Designing a minibinder against a Pseudonocardiaceae arylamine N-acetyltransferase

A tryptophan projecting from a helix is the landmark of this site on arylamine N-acetyltransferase from Pseudonocardiaceae. A second tryptophan sits beside it, and proline-bearing loops lie nearby.

Target sequence: MDAYLARIGARRPAAPTPDALRRLHERHLGAVPFENIAIHIDEPISLDADALYDKIVRRRRGGFCYELNGTFAMLLRALGFDVALLAAKVYRDDGTLGPPFDHLALRVNEEWLVDVGFGRHALHPLGLTTDAPQHDPDGVFRLAATPDGDVDVHADNRPVYRLECRRRELSDFGPTCWWQATSPESHFTRSVTCSLPTASGRVTLSGDRLVETINGGRKETTLADDAEILATYRSRFGIHLDRVPRVGT

Starting minibinder: MEGYDIDTLTQEEFLKLLKIIGETKDPKEFIEDFWFLFKFLLKYGDEEQWELFIKAFAKRMSQ

The predicted pose of the binder on its target:
Amino acid sequence: MDAYLARIGARRPAAPTPDALRRLHERHLGAVPFENIAIHIDEPISLDADALYDKIVRRRRGGFCYELNGTFAMLLRALGFDVALLAAKVYRDDGTLGPPFDHLALRVNEEWLVDVGFGRHALHPLGLTTDAPQHDPDGVFRLAATPDGDVDVHADNRPVYRLECRRRELSDFGPTCWWQATSPESHFTRSVTCSLPTASGRVTLSGDRLVETINGGRKETTLADDAEILATYRSRFGIHLDRVPRVGT
Amino acid sequence: MEGYDIDTLTQEEFLKLLKIIGETKDPKEFIEDFWFLFKFLLKYGDEEQWELFIKAFAKRMSQ
């Protein structure tokens, strides 16, 4: 796990404290991109622990929620944190819920919601034991109990996902992960994205379009050719590819 | 999954189809059968049906 700490630019903590968790969470988000590149270059997505470690740590790739939170859980457990994997249903724009296992998030030390795999989301862990607004650099979050014992996560007064409190194994996410990666009906097979927070905002590459937010401003650039796209994956995300990931390949 | 309709699938038919995906040898048939059941579960699946599907998938993928 020392290589994983080096991957995210973090020092080994002396104890599994809330402050240590906060720093690890922030460092992971800043280092490991949210991306679905594998789907578009015929790389299989595996939830096997050794495969995840190799992809995220050794090959310095990112992933989507199952891979990002699944791999981060391994680091946190190795550092002495108590980690439960929880399934969530993601809210759609029309206010309805998506399917079971649509998202994976972590409950850490029974107190903290940890999520490094949703894309744009909280920079730091969110407290599970309060329904008061929680201020984060990336927004105002609120966790509200539902009548059925689940937790609705809100960002800036908009529902994001419904977190189910039952402990899961990573393999339980296998069917939904595989569907998201393979089905023509999944938005992950219909688009390519790679996204990473930065010190001043966020950088996202989608196909040939590079979008940067810098202190609330927005800049969009259309990259000229495949060579420039590949160079941008390297320079902005640390990702080395032999070919440009494209929808329909 | 020819002859089945996701909008009218019964519990008994669901259990039959779970057995079929566990035994399907051909990779293309497995993918099509899996997508059919997954789409059913997305639209209609209850908690018990999802749990059965997860177990069947895990068992199949371990073979």
């Amino acid at each position: 796990m020392d290589a994983y700490l080096a991957r995210i630019g973090a020092r080994r903590p002396a104890a599994p404290t809330p402050d240590a968790l906060r720093r690890l969470h922030e460092r992971h988000l800043g280092a490991v991109p949210f991306e679905n590149i594998a789907i578009h270059i015929d790389e299989p997505i595996s939830l096997d622990a050794d495969a995840l470690y190799d992809k995220i740590v050794r090959r310095r790739r990112g992933g989507f929620c199952y891979e990002l939170n699944g791999t981060f859980a391994m680091l946190l457990r190795a550092l002495g944190f108590d980690v439960a994997l929880l399934a969530a249903k993601v809210y759609r724009d029309d206010g309805t819920l998506g399917p079971p296992f649509d998202h994976l998030a972590l409950r850490v030390n029974e107190e903290w919601l940890v999520d490094v795999g949703f894309g744009r989301h909280a920079l730091h862990p969110l407290g599970l034991t309060t329904d008061a607004p929680q201020h984060d650099p990336d927004g105002v979050f609120r966790l509200a109990a539902t009548p059925d014992g689940d937790v609705d996560v809100h960002a800036d007064n908009r529902p994001v996902y419904r977190l189910e409190c039952r402990r899961r194994e990573l393999s339980d996410f296998g069917p939904t992960c595989w569907w998201q990666a393979t089905s023509p009906e999944s938005h992950f097979t219909r688009s390519v994205t790679c996204s990473l927070p930065t010190a001043s905002g966020r950088v996202t590459l989608s196909g040939d379009r590079l979008v940067e937010t810098i202190n609330g401003g927005r800049k969009e650039t259309t990259l000229a050719d495949d060579a420039e796209i590949l160079a941008t994956y390297r320079s902005r995300f640390g990702i080395h590819l032999d070919r440009v990931p494209r929808v329909g390949t | 999954m020819e002859g089945y309709d996701i909008d009218t699938l019964t519990q008994e038919e669901f259990l039959k189809l779970l057995k079929i995906i566990g035994e399907t040898k051909d990779p293309k048939e497995f993918i099509e059968d899996f997508w059919f059941l997954f789409k059913f579960l997305l639209k209609y699946g209850d908690e018990e049906q999802w749990e059965l599907f997860i177990k069947a998938f895990a068992k199949r993928m371990s073979q």

Residues numbered up to 63 belong to the binder, and all higher numbers to the target. Nothing here is measured: the structures are predicted, and every effect on binding is a computed judgment of the modelled interface. Each variant is made from and compared with the working design, the best so far, and its swaps are dropped unless stated otherwise.

1. In the binder's helix 2, F38 rests against target P175, T176 and W179. What does F38->S do? Result: The swap is predicted to weaken binding, and the variant cannot be placed reliably on the target. Small, polar serine probably leaves empty a space that the phenyl ring fills.

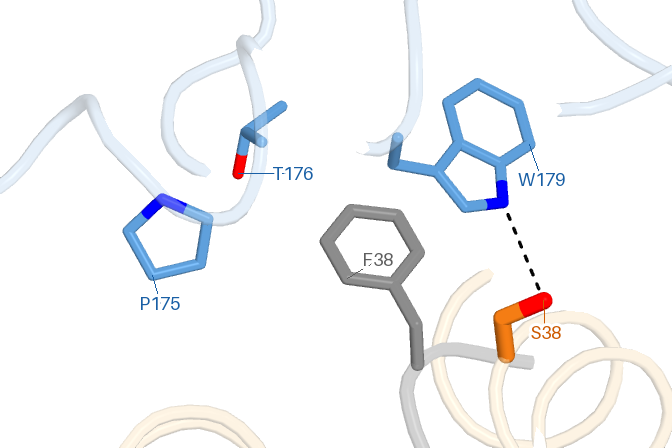
F38->S beside target P175, T176 and W179, with the old side chain gray, the new one orange and target residues blue. Dashes in these pictures mark polar contacts in a single prediction; the text goes by what most predictions agree on, which may be fewer bonds.

2. Also in helix 2, I31 touches target W178, while L42 reaches P99 and W179. How does I31->K + L42->V fare? Result: It scores far above the start and becomes the working design. K31 still lies against W178, and V42 keeps only P99. Elsewhere, F38 gains P99 and I54 gains P175, while E51 loses its salt bridge to R168. The smaller valine may let the helices settle closer, and lysine can offer a hydrocarbon stem to tryptophan, but neither swap is tested alone.

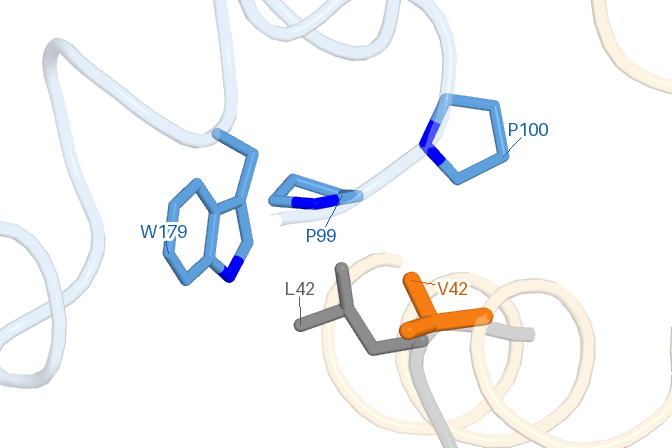
L42->V with target P99, P100 and W179.

3. F38 now contacts target P99, T176 and W179, and F57 in helix 3 covers G174, P175 and W178. What follows from F38->Q + F57->M? Result: The pair is computed to be unfavorable. Q38 retains only W179 and M57 only P175, and neighboring contacts rearrange, with W50 leaving F101 and the E47 salt bridge to R166 opening. Flexible chains likely cover this surface less well than flat rings.

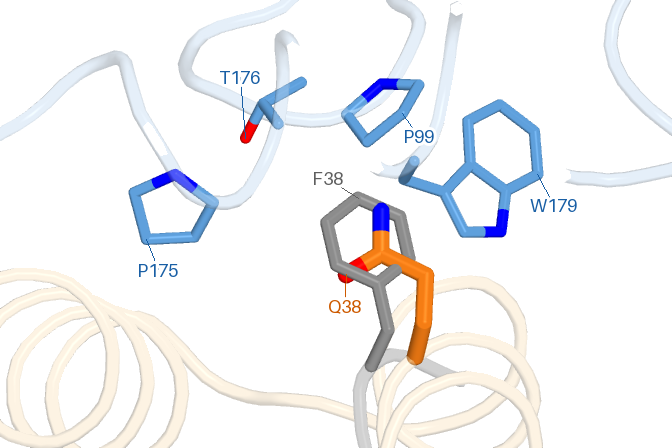
F38->Q among target P99, P175, T176 and W179.

4. W35 in helix 2 hydrogen-bonds to target T182 and lies along T182, S183 and P184, while W50 in helix 3 meets the loop residues P100 and F101. What is the effect of W35->V + W50->I? Result: It is predicted to be severely damaging. No dependable bound arrangement emerges. Both replacements are hydrophobic but much smaller, which suggests that surface area matters at one or both positions.

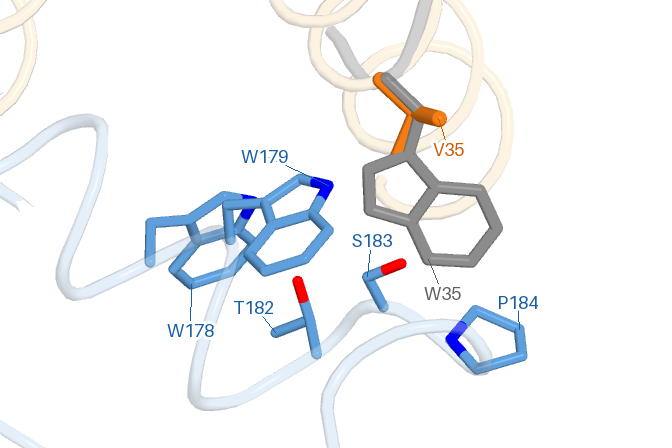
W35->V near target W178, W179, T182, S183 and P184.

5. F38 sits against target P99, T176 and W179, and F57 against G174, P175 and W178. How does F38->Y + F57->I compare? Result: It scores below the working design. Y38 touches just W179 and I57 just P175, while W50 trades F101 for P99. The added hydroxyl may fit poorly, or isoleucine may lack the reach of a ring, or both.

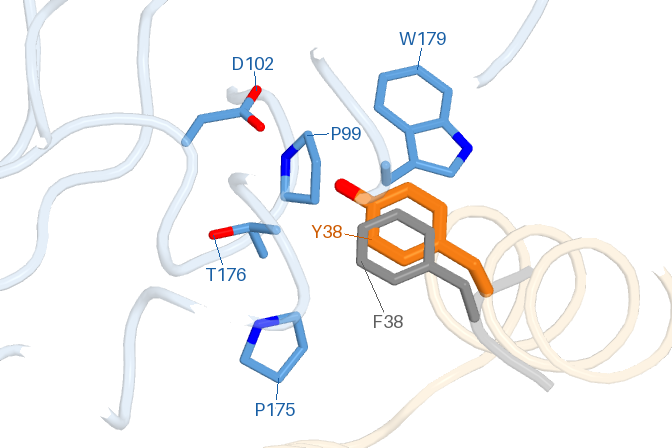
F38->Y with target P99, D102, P175, T176 and W179.

6. In helix 2, F34 nestles among target P175, W178 and W179, and its neighbor W35 spans T182 to P184. What happens with F34->Q + W35->Y? Result: The variant is expected to reduce affinity. Y35 reaches both target tryptophans and hydrogen-bonds to T182, but Q34 keeps only W178, and F30 and K31 come away from that residue. The thinner packing around position 34 is the likelier cause.

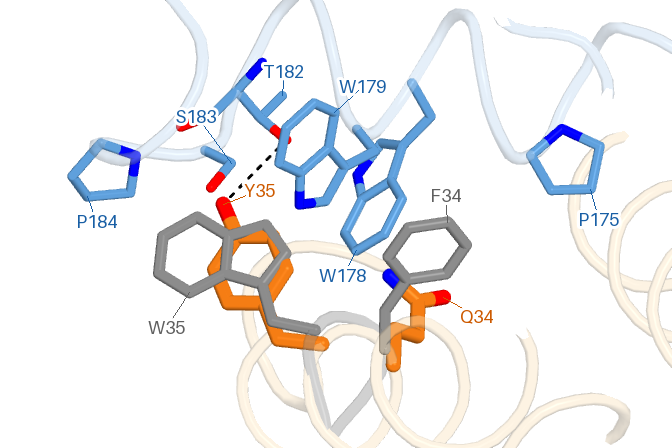
F34->Q + W35->Y beside target P175, W178, W179, T182, S183 and P184.

7. A58 in helix 3 has no consistent contact with the target. What does A58->N do? Result: It is predicted to strengthen binding and joins the working design. N58 touches target S171 and hydrogen-bonds to its backbone. The longer, polar side chain apparently reaches a partner at the rim of the site that alanine cannot.

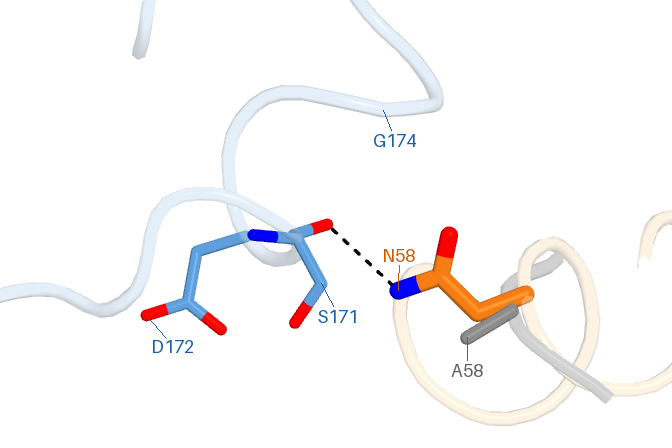
A58->N near target S171, D172 and G174.

8. The F34 ring contacts target P175, W178 and W179. How does F34->Q fare alone? Result: The swap is computed to be unfavorable. Q34 holds only W178, and although W35 gains contact with W178, F30 and M61 lose it. A polar amide seems a poor substitute for a nonpolar ring among proline and tryptophan side chains.

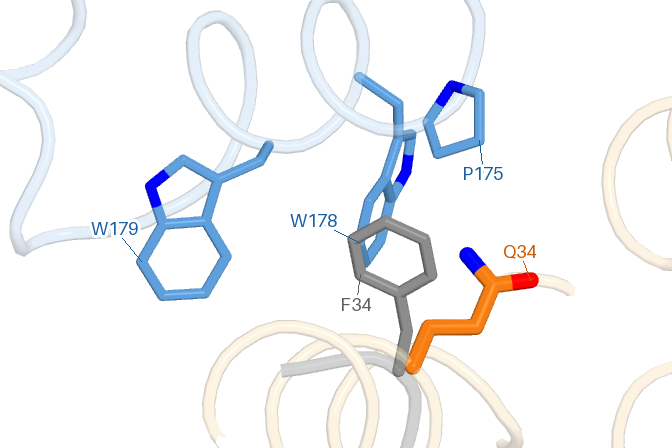
F34->Q with target P175, W178 and W179.

9. F38 bridges target P99, T176 and W179, while F57 lies over G174, P175 and W178. What comes of F38->S + F57->L? Result: It scores far below the working design, with no trustworthy placement on the target. Serine at 38 is already unfavorable in variant 1. Leucine may add to the cost, though the two variants have different backgrounds.

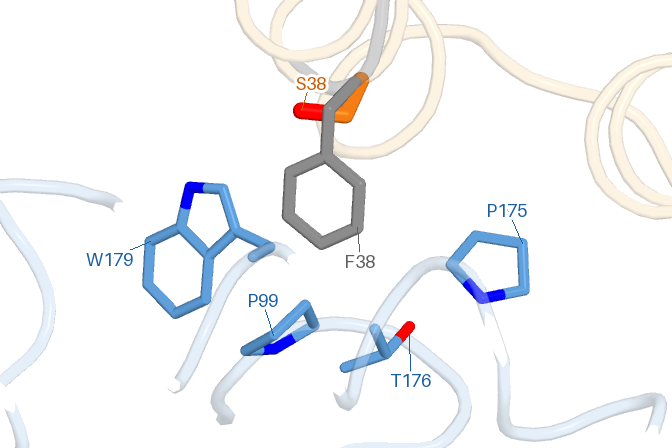
F38->S, overlaid on the working design's pose, with target P99, P175, T176 and W179.

10. F30 in helix 2 leans on target W178, and F38 on P99, T176 and W179. What is the effect of F30->L + F38->Y? Result: The pair is predicted to weaken binding. L30 makes no lasting contact, Y38 loses P99, and F34 slips off P175 and W179, although W35 gains both tryptophans. The extra hydroxyl may shift helix 2, but the shorter side chain at 30 could also be responsible.

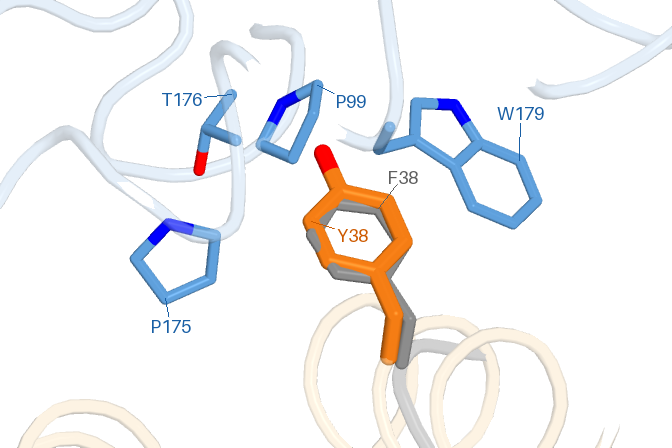
F38->Y beside target P99, P175, T176 and W179.

11. W35 lies along target T182, S183 and P184, with a hydrogen bond to T182, whereas R60 in helix 3 has no regular target partner. How does W35->F + R60->Y fare? Result: It is predicted to be advantageous, and both swaps are carried forward. F35 gives up the hydrogen bond and P184 but touches W178, W179, T182 and S183, while N58 stops packing against S171. The smaller ring may fit better against the tryptophans. Y60 stays off the target, so the contacts do not explain any part it plays.

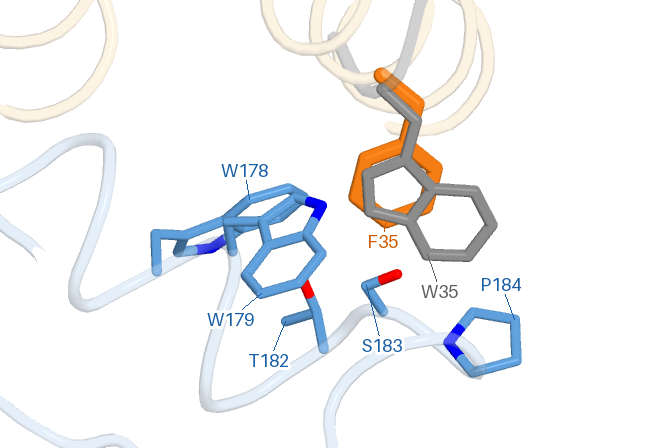
W35->F with target W178, W179, T182, S183 and P184.

12. F34 meets target P175, W178 and W179, and W50 covers P100 and F101. What does F34->W + W50->E do? Result: It is expected to reduce affinity sharply. W34 keeps only W178, E50 keeps only P100, and F30 loses W178. Tryptophan may be too bulky at 34, and a carboxylate probably suits the nonpolar loop poorly, but their shares cannot be separated.

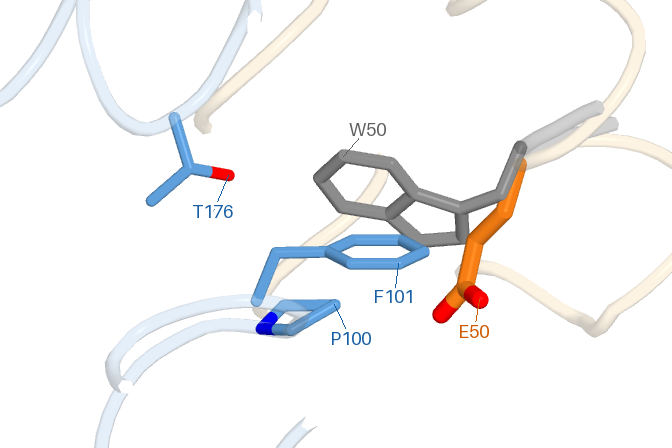
W50->E near target P100, F101 and T176.

13. With F34 again on target P175, W178 and W179, and W50 on P100 and F101, how does F34->Y + W50->Y compare? Result: It is computed to be strongly unfavorable. Both tyrosines keep the old partners, and Y34 adds a hydrogen bond to the P175 backbone, so the contacts alone do not account for the drop. Burying a hydroxyl at 34 and shrinking the ring at 50 are possible costs.

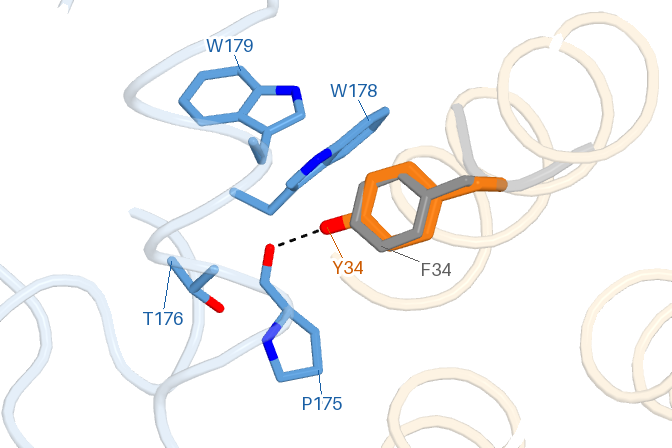
F34->Y among target P175, T176, W178 and W179.

14. K31 in helix 2 and M61 in helix 3 both touch target W178. What follows from K31->M + M61->V? Result: The variant scores below the working design. M31 maintains the contact, but V61 no longer engages the target and V42 loses P99. Valine is plausibly too short to replace methionine at 61, although a cost at 31 cannot be excluded.

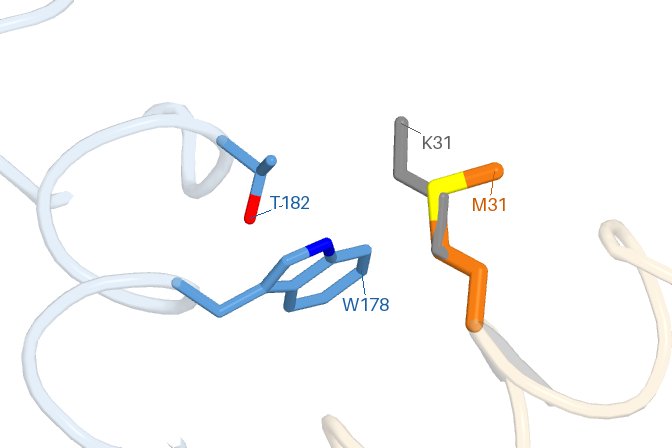
K31->M beside target W178 and T182.

15. F35 contacts target W178, W179, T182 and S183, while D46, in a binder loop, has no stable target contact. What happens with F35->Y + D46->N? Result: It is predicted to be tolerated, scoring about level with the working design, which stays unchanged. Y35 keeps the same partners and adds hydrogen bonds to T182 and the S183 backbone, and N46 remains unengaged. The new bonds may only repay the cost of taking the hydroxyl out of water.

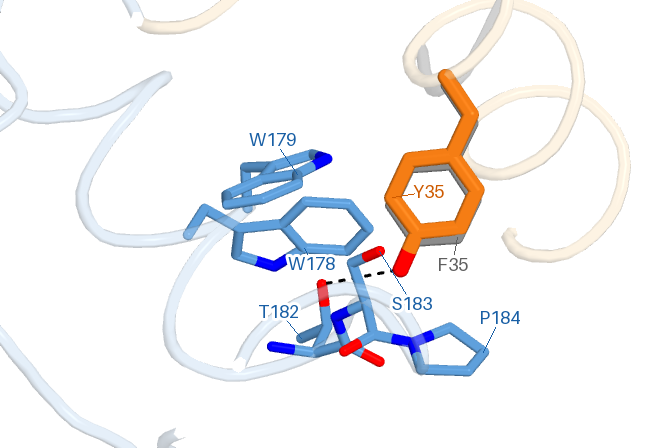
F35->Y with target W178, W179, T182, S183 and P184.

16. F30 borders target W178, and F38 fits against P99, T176 and W179. What is the effect of F30->R + F38->Y? Result: The pair is predicted to weaken binding greatly. R30 finds no lasting partner, Y38 loses P99, and F34 loses P175 and W179. These losses echo variant 10, suggesting a similar disturbance of helix 2, but again neither swap is isolated.

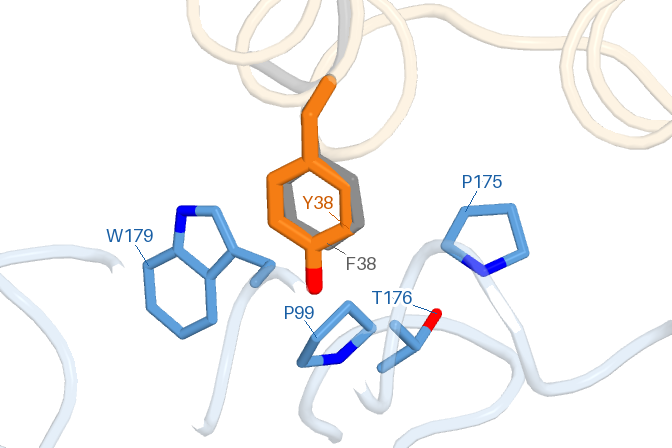
F38->Y near target P99, P175, T176 and W179.

17. F34 is flanked by target P175, W178 and W179. What does F34->Y do by itself? Result: The swap is predicted to be damaging. Y34 keeps those neighbors and hydrogen-bonds to the backbones of P175 and W179, which presumably fails to offset crowding or burial of its hydroxyl. The larger drop in variant 13, made from the same working design, implies that W50->Y adds a cost there.

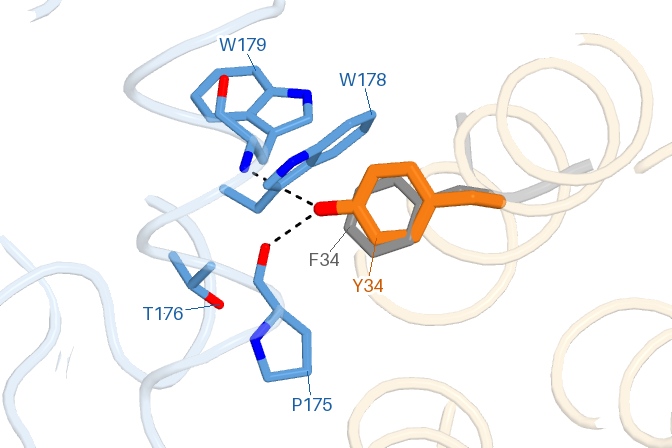
F34->Y beside target P175, T176, W178 and W179.

18. F38 touches target P99, T176 and W179, and I54 in helix 3 sits between F101, D172 and P175. How does F38->Y + I54->W fare? Result: It scores far below the working design, and its position on the target is too uncertain to assign contacts. Tryptophan may overfill the space at 54, though every other variant containing Y38 also scores lower than its parent.

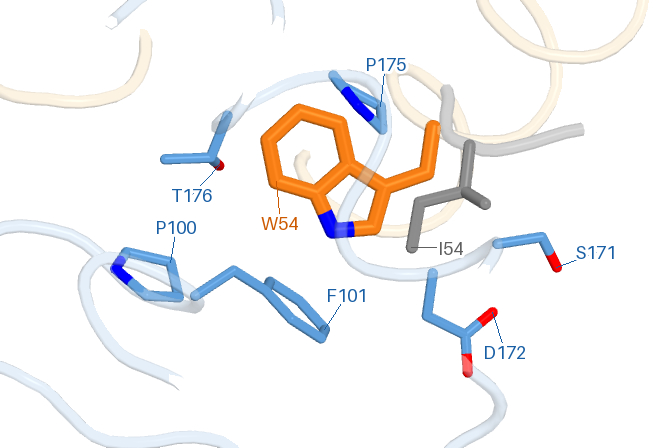
I54->W with target P100, F101, S171, D172, P175 and T176.

The best design overall is variant 11, which carries I31->K + W35->F + L42->V + A58->N + R60->Y. It scores far above the start, and its interface is predicted with confidence.

Final sequence: MEGYDIDTLTQEEFLKLLKIIGETKDPKEFKEDFFFLFKFLVKYGDEEQWELFIKAFNKYMSQ

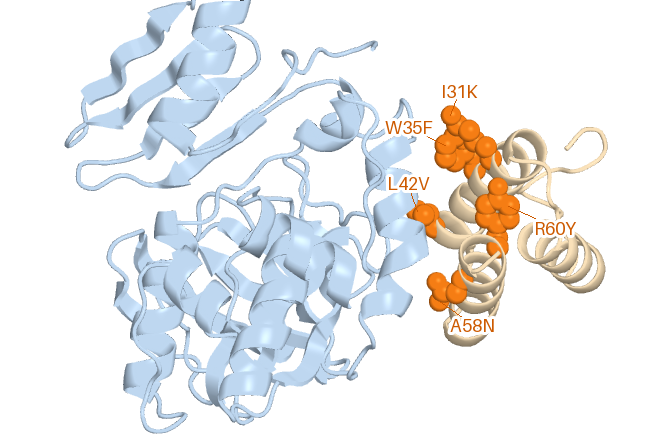
The whole final complex, with the target pale blue, the binder pale orange and side chains that differ from the start as orange spheres.

The predictions favor a binder that covers target P175, W178 and W179 with closely fitting nonpolar rings. The clearest preferences are for phenylalanine at binder positions 34 and 38, where single swaps are unfavorable. Position 35 suits phenylalanine, with tyrosine apparently tolerated. Paired swaps give less direct support for keeping F30 and M61 against W178, F57 over G174, P175 and W178, a broad tryptophan at 50 on P100 and F101, and a compact isoleucine at 54.

Around this core, the predictions favor K31 together with V42, and asparagine at 58, although its contact with target S171 does not persist in the final model. Binder E47 and E51 form salt bridges with target R166, and F53 rests on P175, but no variant tests them. The changes to avoid are small, polar or charged replacements for the core rings, extra bulk at 34 or 54, and a hydroxyl at 34 or probably 38. Within this core, an added hydrogen bond is not enough to raise predicted affinity, and a snug nonpolar fit appears to matter more.